Side-chain replacements in a minibinder against an ACB domain-containing protein from Ditrysia

The binder covers a surface of the target, an ACB domain-containing protein from Ditrysia, where a loop and neighbouring helices present nonpolar side chains bordered by charged ones. It is a 91-residue helical minibinder that meets this surface with its first two helices. All structures and binding outcomes described here are computed, and none comes from an experiment.

Target sequence: MSDAEFQKVAEAVRNWKTRPSDNENLAMYSLYKQATIGDVNISAPGLTDVVASAKFKAWSDRKGISKDDAKKQYIDLAAQLSPKYA

Starting binder: MNIDEVVEALEKKLERLLPAMVILAKLMIKENPKLNSEDGYKELFHKIVDAHIEQYAKKYGHDKYELRRKMSGFISRKEKEFVRRMKKAMA

Modelled complex:
Amino acid sequence: MSDAEFQKVAEAVRNWKTRPSDNENLAMYSLYKQATIGDVNISAPGLTDVVASAKFKAWSDRKGISKDDAKKQYIDLAAQLSPKYA
Amino acid sequence: MNIDEVVEALEKKLERLLPAMVILAKLMIKENPKLNSEDGYKELFHKIVDAHIEQYAKKYGHDKYELRRKMSGFISRKEKEFVRRMKKAMA
């Protein structure tokens, strides 16, 4: 169930009219990475790439959440944010 | 680039990055809660800033201690601003 729903929601998010806040974007990004790849699988970037480092840490915080649970959480968060940004 | 041009470019970059540095610092504090203090915020600020100074000094062929010294006024002002933003963000 719901890989098709997850992909449909992810496509809708990519087409939102306005951009969420940085914190909201990081929450969505980290759940997307956990849902599609699973646990973080890259080395920590250096501090001279501040944005990449924040993305890495946000994804790393999701470690241990199953892909299926991350898909569900992504869908739920997108539903919460959609009235503001869609 | 001469050292004054490097100072200008790096200060512009760090100014633009300041909001992102706050986000990163919050995440670093989540991993190490002992850093949730004014001294911790200063430590994180200098860690990030010093990494950038070293990168630019190496890239453009300048002494990192001289580059840092020329930036001392900027660093002092932005440290205070960063601490204020961190206190608000962590409240």
């Amino acid at each position: 169930m719901s890989d098709a729903e997850f992909q449909k929601v992810a496509e809708a998010v990519r087409n939102w009219k306005t951009r969420p806040s940085d914190n909201e974007n990081l929450a969505m990004y980290s759940l997307y990475k956990q849902a599609t790849i699973g646990d973080v699988n890259i080395s920590a970037p250096g501090l001279t790439d501040v944005v990449a480092s924040a993305k890495f840490k946000a994804w790393s915080d999701r470690k241990g959440i199953s892909k299926d649970d991350a898909k569900k959480q992504y869908i739920d968060l997108a539903a919460q944010l959609s009235p503001k940004y869609a | 680039m001469n050292i004054d041009e490097v100072v200008e470019a790096l200060e512009k970059k760090l100014e633009r990055l300041l909001p992102a540095m706050v986000i990163l610092a919050k995440l670093m504090i989540k991993e190490n809660p002992k850093l949730n203090s004014e001294d911790g915020y200063k430590e994180l600020f200098h860690k990030i800033v010093d990494a950038h100074i070293e990168q630019y000094a190496k890239k453009y062929g300048h002494d990192k201690y001289e580059l840092r010294r020329k930036m001392s006024g900027f660093i002092s002002r932005k440290e205070k601003e960063f601490v204020r933003r961190m206190k608000k963000a962590m409240a």

Each step makes one or two replacements in the template, meaning the best design up to that point, and compares the variant with it.

Step 1. I48K replaces a helix 2 isoleucine that only grazes target L47 and V50. Against the template, the variant loses heavily on predicted affinity. No reliable bound arrangement emerges, possibly because a charge is poorly tolerated beside these nonpolar residues, or because the isoleucine supports the binder's own fold.

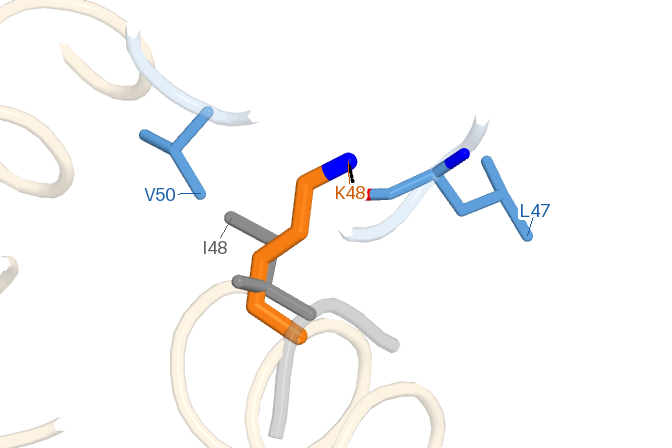
I48K beside target L47 and V50, with the old side chain in gray, the new one in orange and target residues in blue. These views use one predicted model apiece and draw its polar contacts as dashes; a bond that most other predictions lack is treated as absent in the text.

Step 2. H52F replaces a helix 2 histidine that rests against target T48. Predicted binding is enhanced, and the variant becomes the template. F52 keeps T48 and also reaches target V50, while binder I48 and A51 settle against target L47. The larger, nonpolar ring probably fits this loop region better than the polar imidazole.

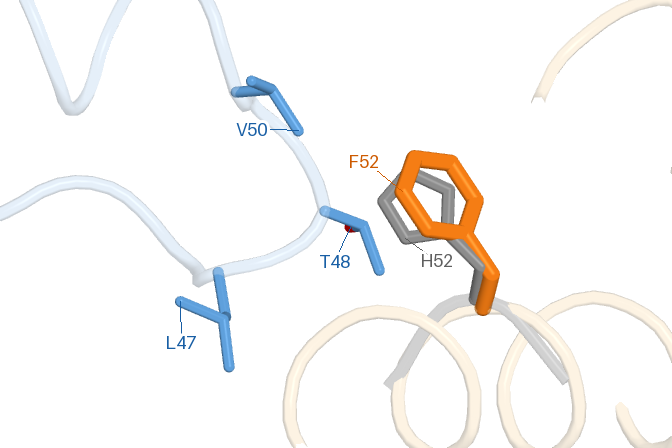
H52F with target L47, T48 and V50.

Step 3. K26V/Q55K changes a helix 1 lysine with no persistent target contact and a helix 2 glutamine that lies against target T48 and hydrogen-bonds to it. The variant is predicted to bind more tightly, and both replacements are carried forward. V26 stays off the interface, and K55 makes the same contacts as the glutamine. The contacts therefore do not explain the gain, and neither replacement can be credited alone.

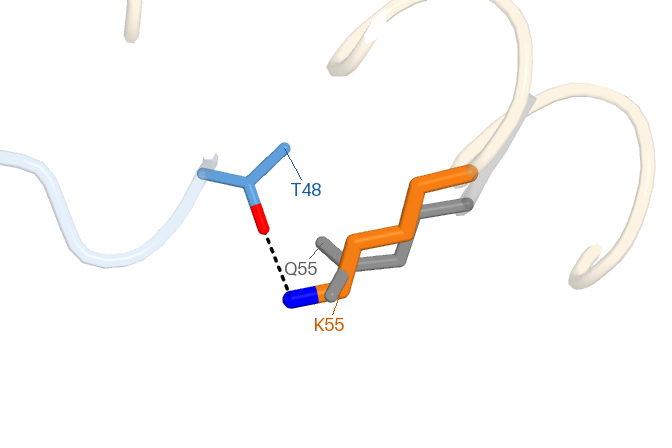
Q55K with target T48.

Step 4. L27K replaces a helix 1 leucine that covers target A54 and K57. The variant loses to the template on computed affinity. K27 touches target K57 and A58 but no longer A54. Giving up nonpolar cover of A54 while placing one lysine beside another is the likely cost.

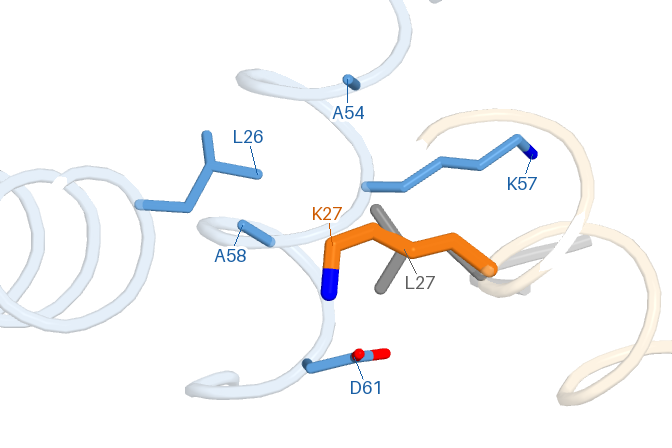
L27K with target L26, A54, K57, A58 and D61.

Step 5. F52H restores histidine where the phenylalanine contacts target T48 and V50. Modelled binding is diminished. H52 touches only T48, and binder I48 and A51 lose their hold on target L47. This mirrors step 2 and supports the inference that phenylalanine improves packing along the loop.

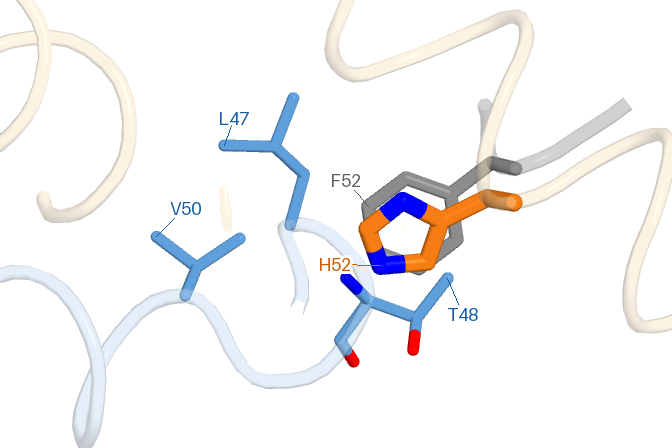
F52H with target L47, T48 and V50.

Step 6. A20V enlarges a helix 1 alanine that lies just within reach of target V50 and V51. This variant is expected to bind more loosely than the template. V20 packs against both valines and binder I23 gains target N23, but binder M28 loses target L47. The branched side chain may shift helix 1 enough to cost more than the added contacts return.

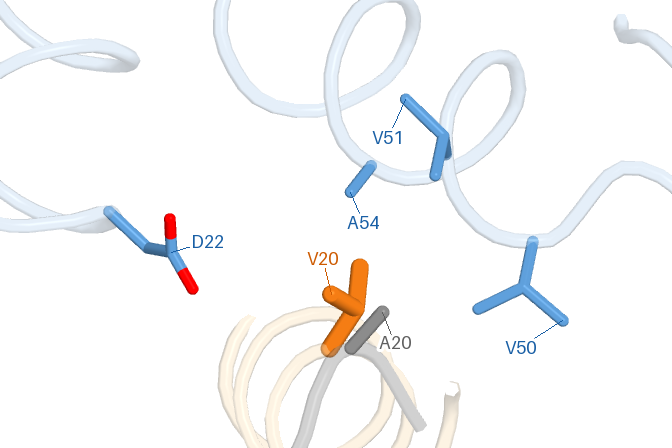
A20V with target D22, V50, V51 and A54.

Step 7. F52T puts threonine in place of the ring that spans target T48 and V50. Against the template, predicted affinity falls sharply. The variant has no dependable modelled position on the target. Threonine is short, polar and a poor helix former, so it presumably cannot fill the ring's space.

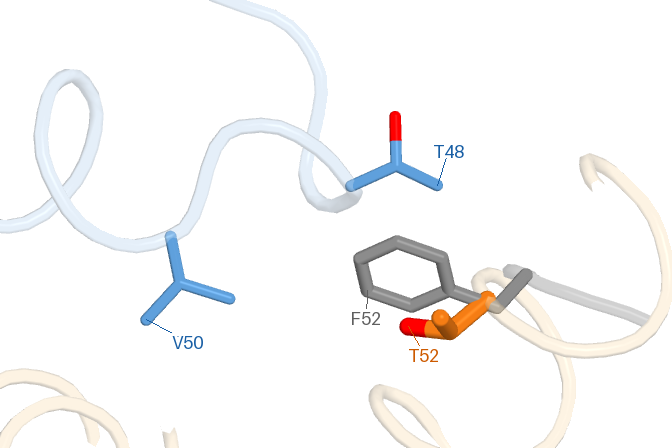
F52T with target T48 and V50.

Step 8. K30L/F52M replaces the helix 1 lysine that forms a salt bridge with target D61, along with the phenylalanine on target T48 and V50. Computed binding is greatly diminished. L30 only brushes D61, and M52 keeps T48 but not V50. Packing of binder E31 on target K57 and binder A51 on target L47 also disappears. Both the lost charge pair and the lost ring may contribute, and this step cannot separate them.

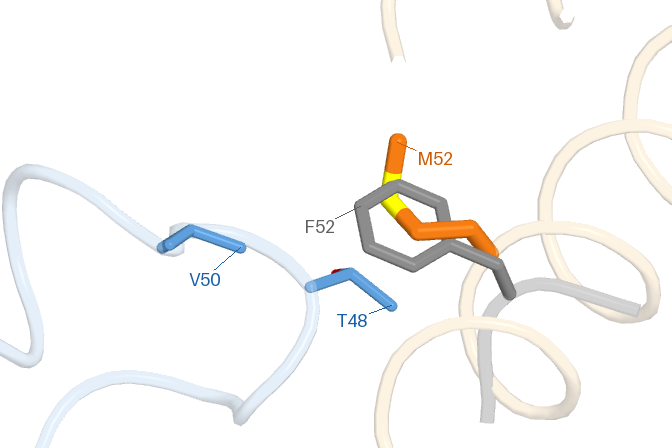
F52M with target T48 and V50.

Step 9. M21E replaces a helix 1 methionine in contact with target V50. The variant is predicted to bind far more loosely, and its placement on the target is uncertain. A carboxylate pressed against valine would shed water without gaining a charged partner, which may account for the loss.

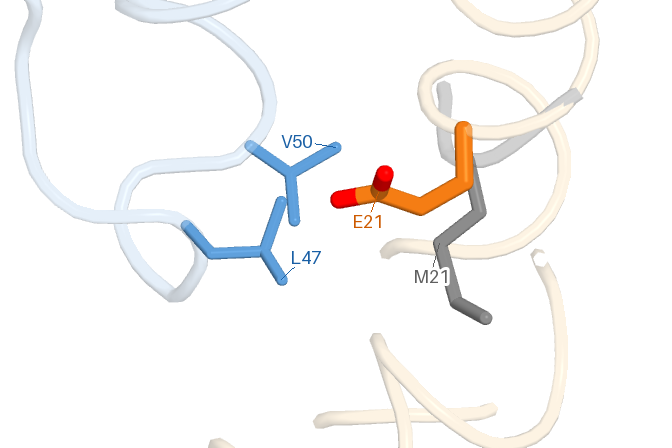
M21E with target L47 and V50, the variant being laid onto the earlier design's pose.

Step 10. E31V replaces a helix 1 glutamate that lies along target K57 and forms a salt bridge with it. The variant loses by a wide margin on modelled affinity. V31 makes no lasting target contact, and binder L24 and M28 also lose K57. The acidic group probably anchors that lysine, a role valine cannot fill.

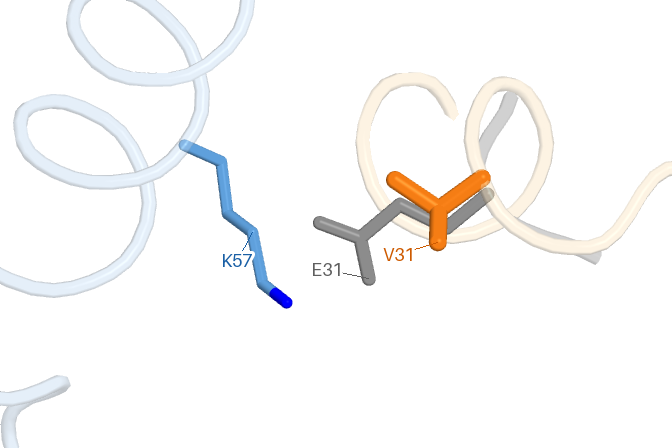
E31V with target K57.

Step 11. M28Y replaces a helix 1 methionine that spans target L47 and K57. Predicted binding is much reduced. Y28 keeps only K57, while binder E31 stops packing against that lysine and comes close to the like-charged target D61. The rigid ring seems to fit poorly where a flexible chain reaches both partners.

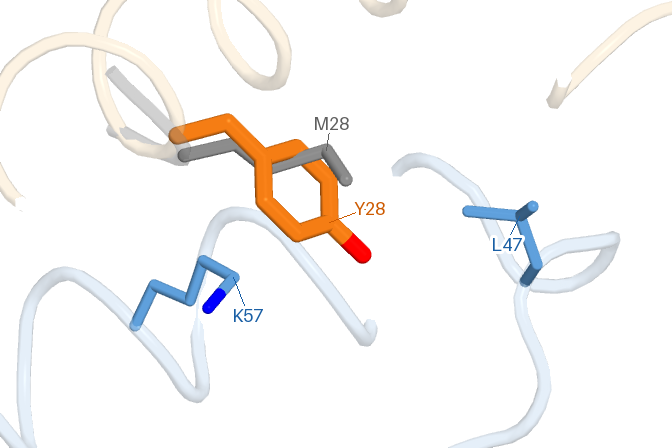
M28Y with target L47 and K57.

Step 12. L24S/I48F changes a helix 1 leucine that contacts target V50, S53, A54 and K57, and the isoleucine that now rests on target L47. The variant is expected to bind far more weakly, and no convincing complex is obtained. Serine may leave a cavity at the centre of the interface, and phenylalanine may crowd the loop, but their separate effects are unknown.

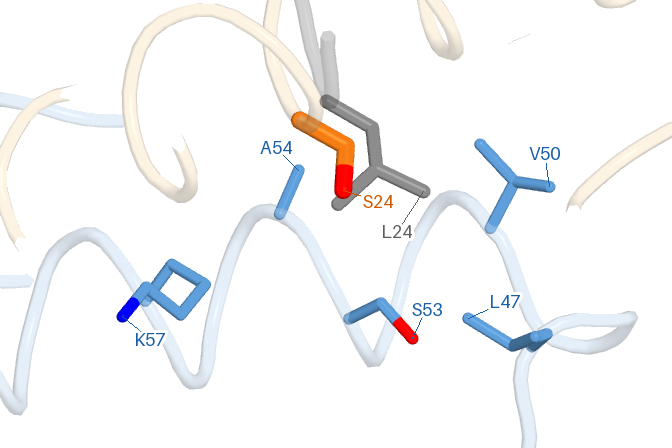
L24S with target L47, V50, S53, A54 and K57.

Step 13. K70R replaces a helix 3 lysine that has no regular contact with the target. The variant roughly ties with the template on predicted affinity and is not adopted. R70 also stays clear of the target, so an exchange that keeps the charge presumably changes little.

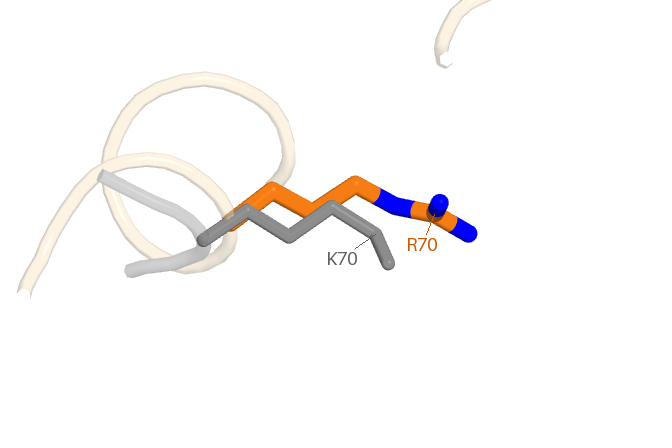
K70R, with no target residue close enough to be drawn.

Step 14. A20W places tryptophan at the alanine that marginally touches target V50 and V51. Modelled binding is enhanced, and the variant becomes the template. W20 packs against target D22, L26, V51 and A54 and hydrogen-bonds to D22, while binder I23 gains target N23. Unlike valine in step 6, the indole reaches a further patch of the target, offers a hydrogen-bond donor and leaves binder M28 on target L47, which probably explains the difference.

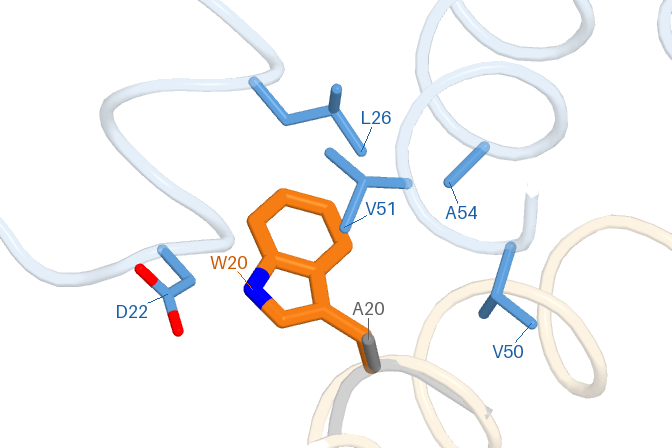
A20W with target D22, L26, V50, V51 and A54.

Step 15. W20V/M21F replaces that tryptophan, with its hydrogen bond and broad packing, and the methionine on target V50. The variant is predicted to bind much more loosely. V20 touches only target V50 and V51, and F21 keeps V50. Binder I23, L24 and M28 lose target N23, A54 and L47, respectively. Steps 6 and 14 suggest that the change at position 20 is costly, while the effect of F21 remains unresolved.

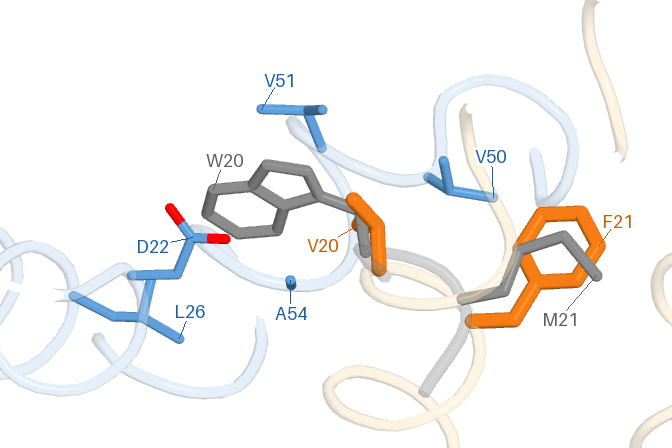
W20V/M21F with target D22, L26, V50, V51 and A54.

Step 16. M21L exchanges the methionine on target V50 for leucine. Against the template, computed affinity is about level, so methionine stays. L21 makes the same contact. Together with step 9, this suggests that nonpolar character matters more here than the exact shape.

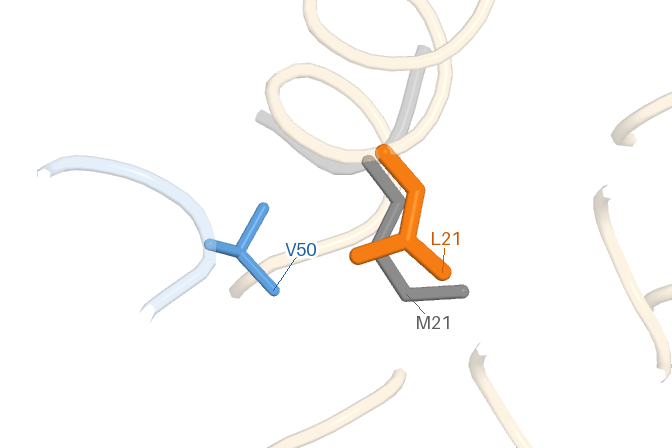
M21L with target V50.

Step 17. E31D shortens the glutamate that packs against target K57 and pairs with its charge. Predicted binding is essentially preserved, and the template is unchanged. D31 keeps the salt bridge, although it sits near the like-charged target D61 and both it and binder L24 cease to pack on K57. Read alongside step 10, the charge pair appears to matter more than side-chain length.

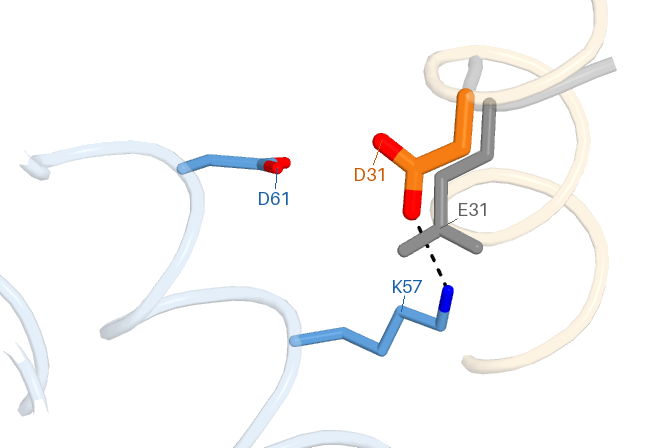
E31D with target K57 and D61.

The best design overall is the variant from step 14, which carries A20W/K26V/H52F/Q55K. Its interface is modelled with confidence, and it is predicted to bind far better than the starting binder.

Final binder: MNIDEVVEALEKKLERLLPWMVILAVLMIKENPKLNSEDGYKELFHKIVDAFIEKYAKKYGHDKYELRRKMSGFISRKEKEFVRRMKKAMA

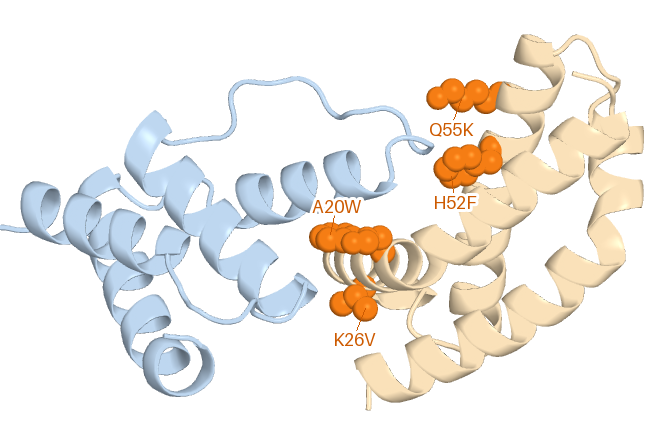
The final complex, with the target in pale blue, the binder in pale orange and the side chains that differ from the start as orange spheres.

For this target, the predictions favor nonpolar packing with an aromatic ring at each of two sites. Tryptophan at binder position 20 covers target L26, V51 and A54 and hydrogen-bonds to D22, and phenylalanine at 52 covers target T48 and V50. Around them, the favored binder residues are methionine or leucine at 21, leucine at 27, flexible methionine at 28 and isoleucine at 48. Binder L24 is also central, although it is never replaced alone.

At the polar edge, the predictions favor an acidic residue at binder position 31, either glutamate or aspartate, to pair with target K57. The best design also keeps K30 opposite target D61 and K55 hydrogen-bonded to target T48, though neither is tested in isolation. The binder changes to avoid are glutamate at 21, lysine at 27 or 48, valine at 20 or 31, tyrosine at 28, and smaller, polar side chains at 52.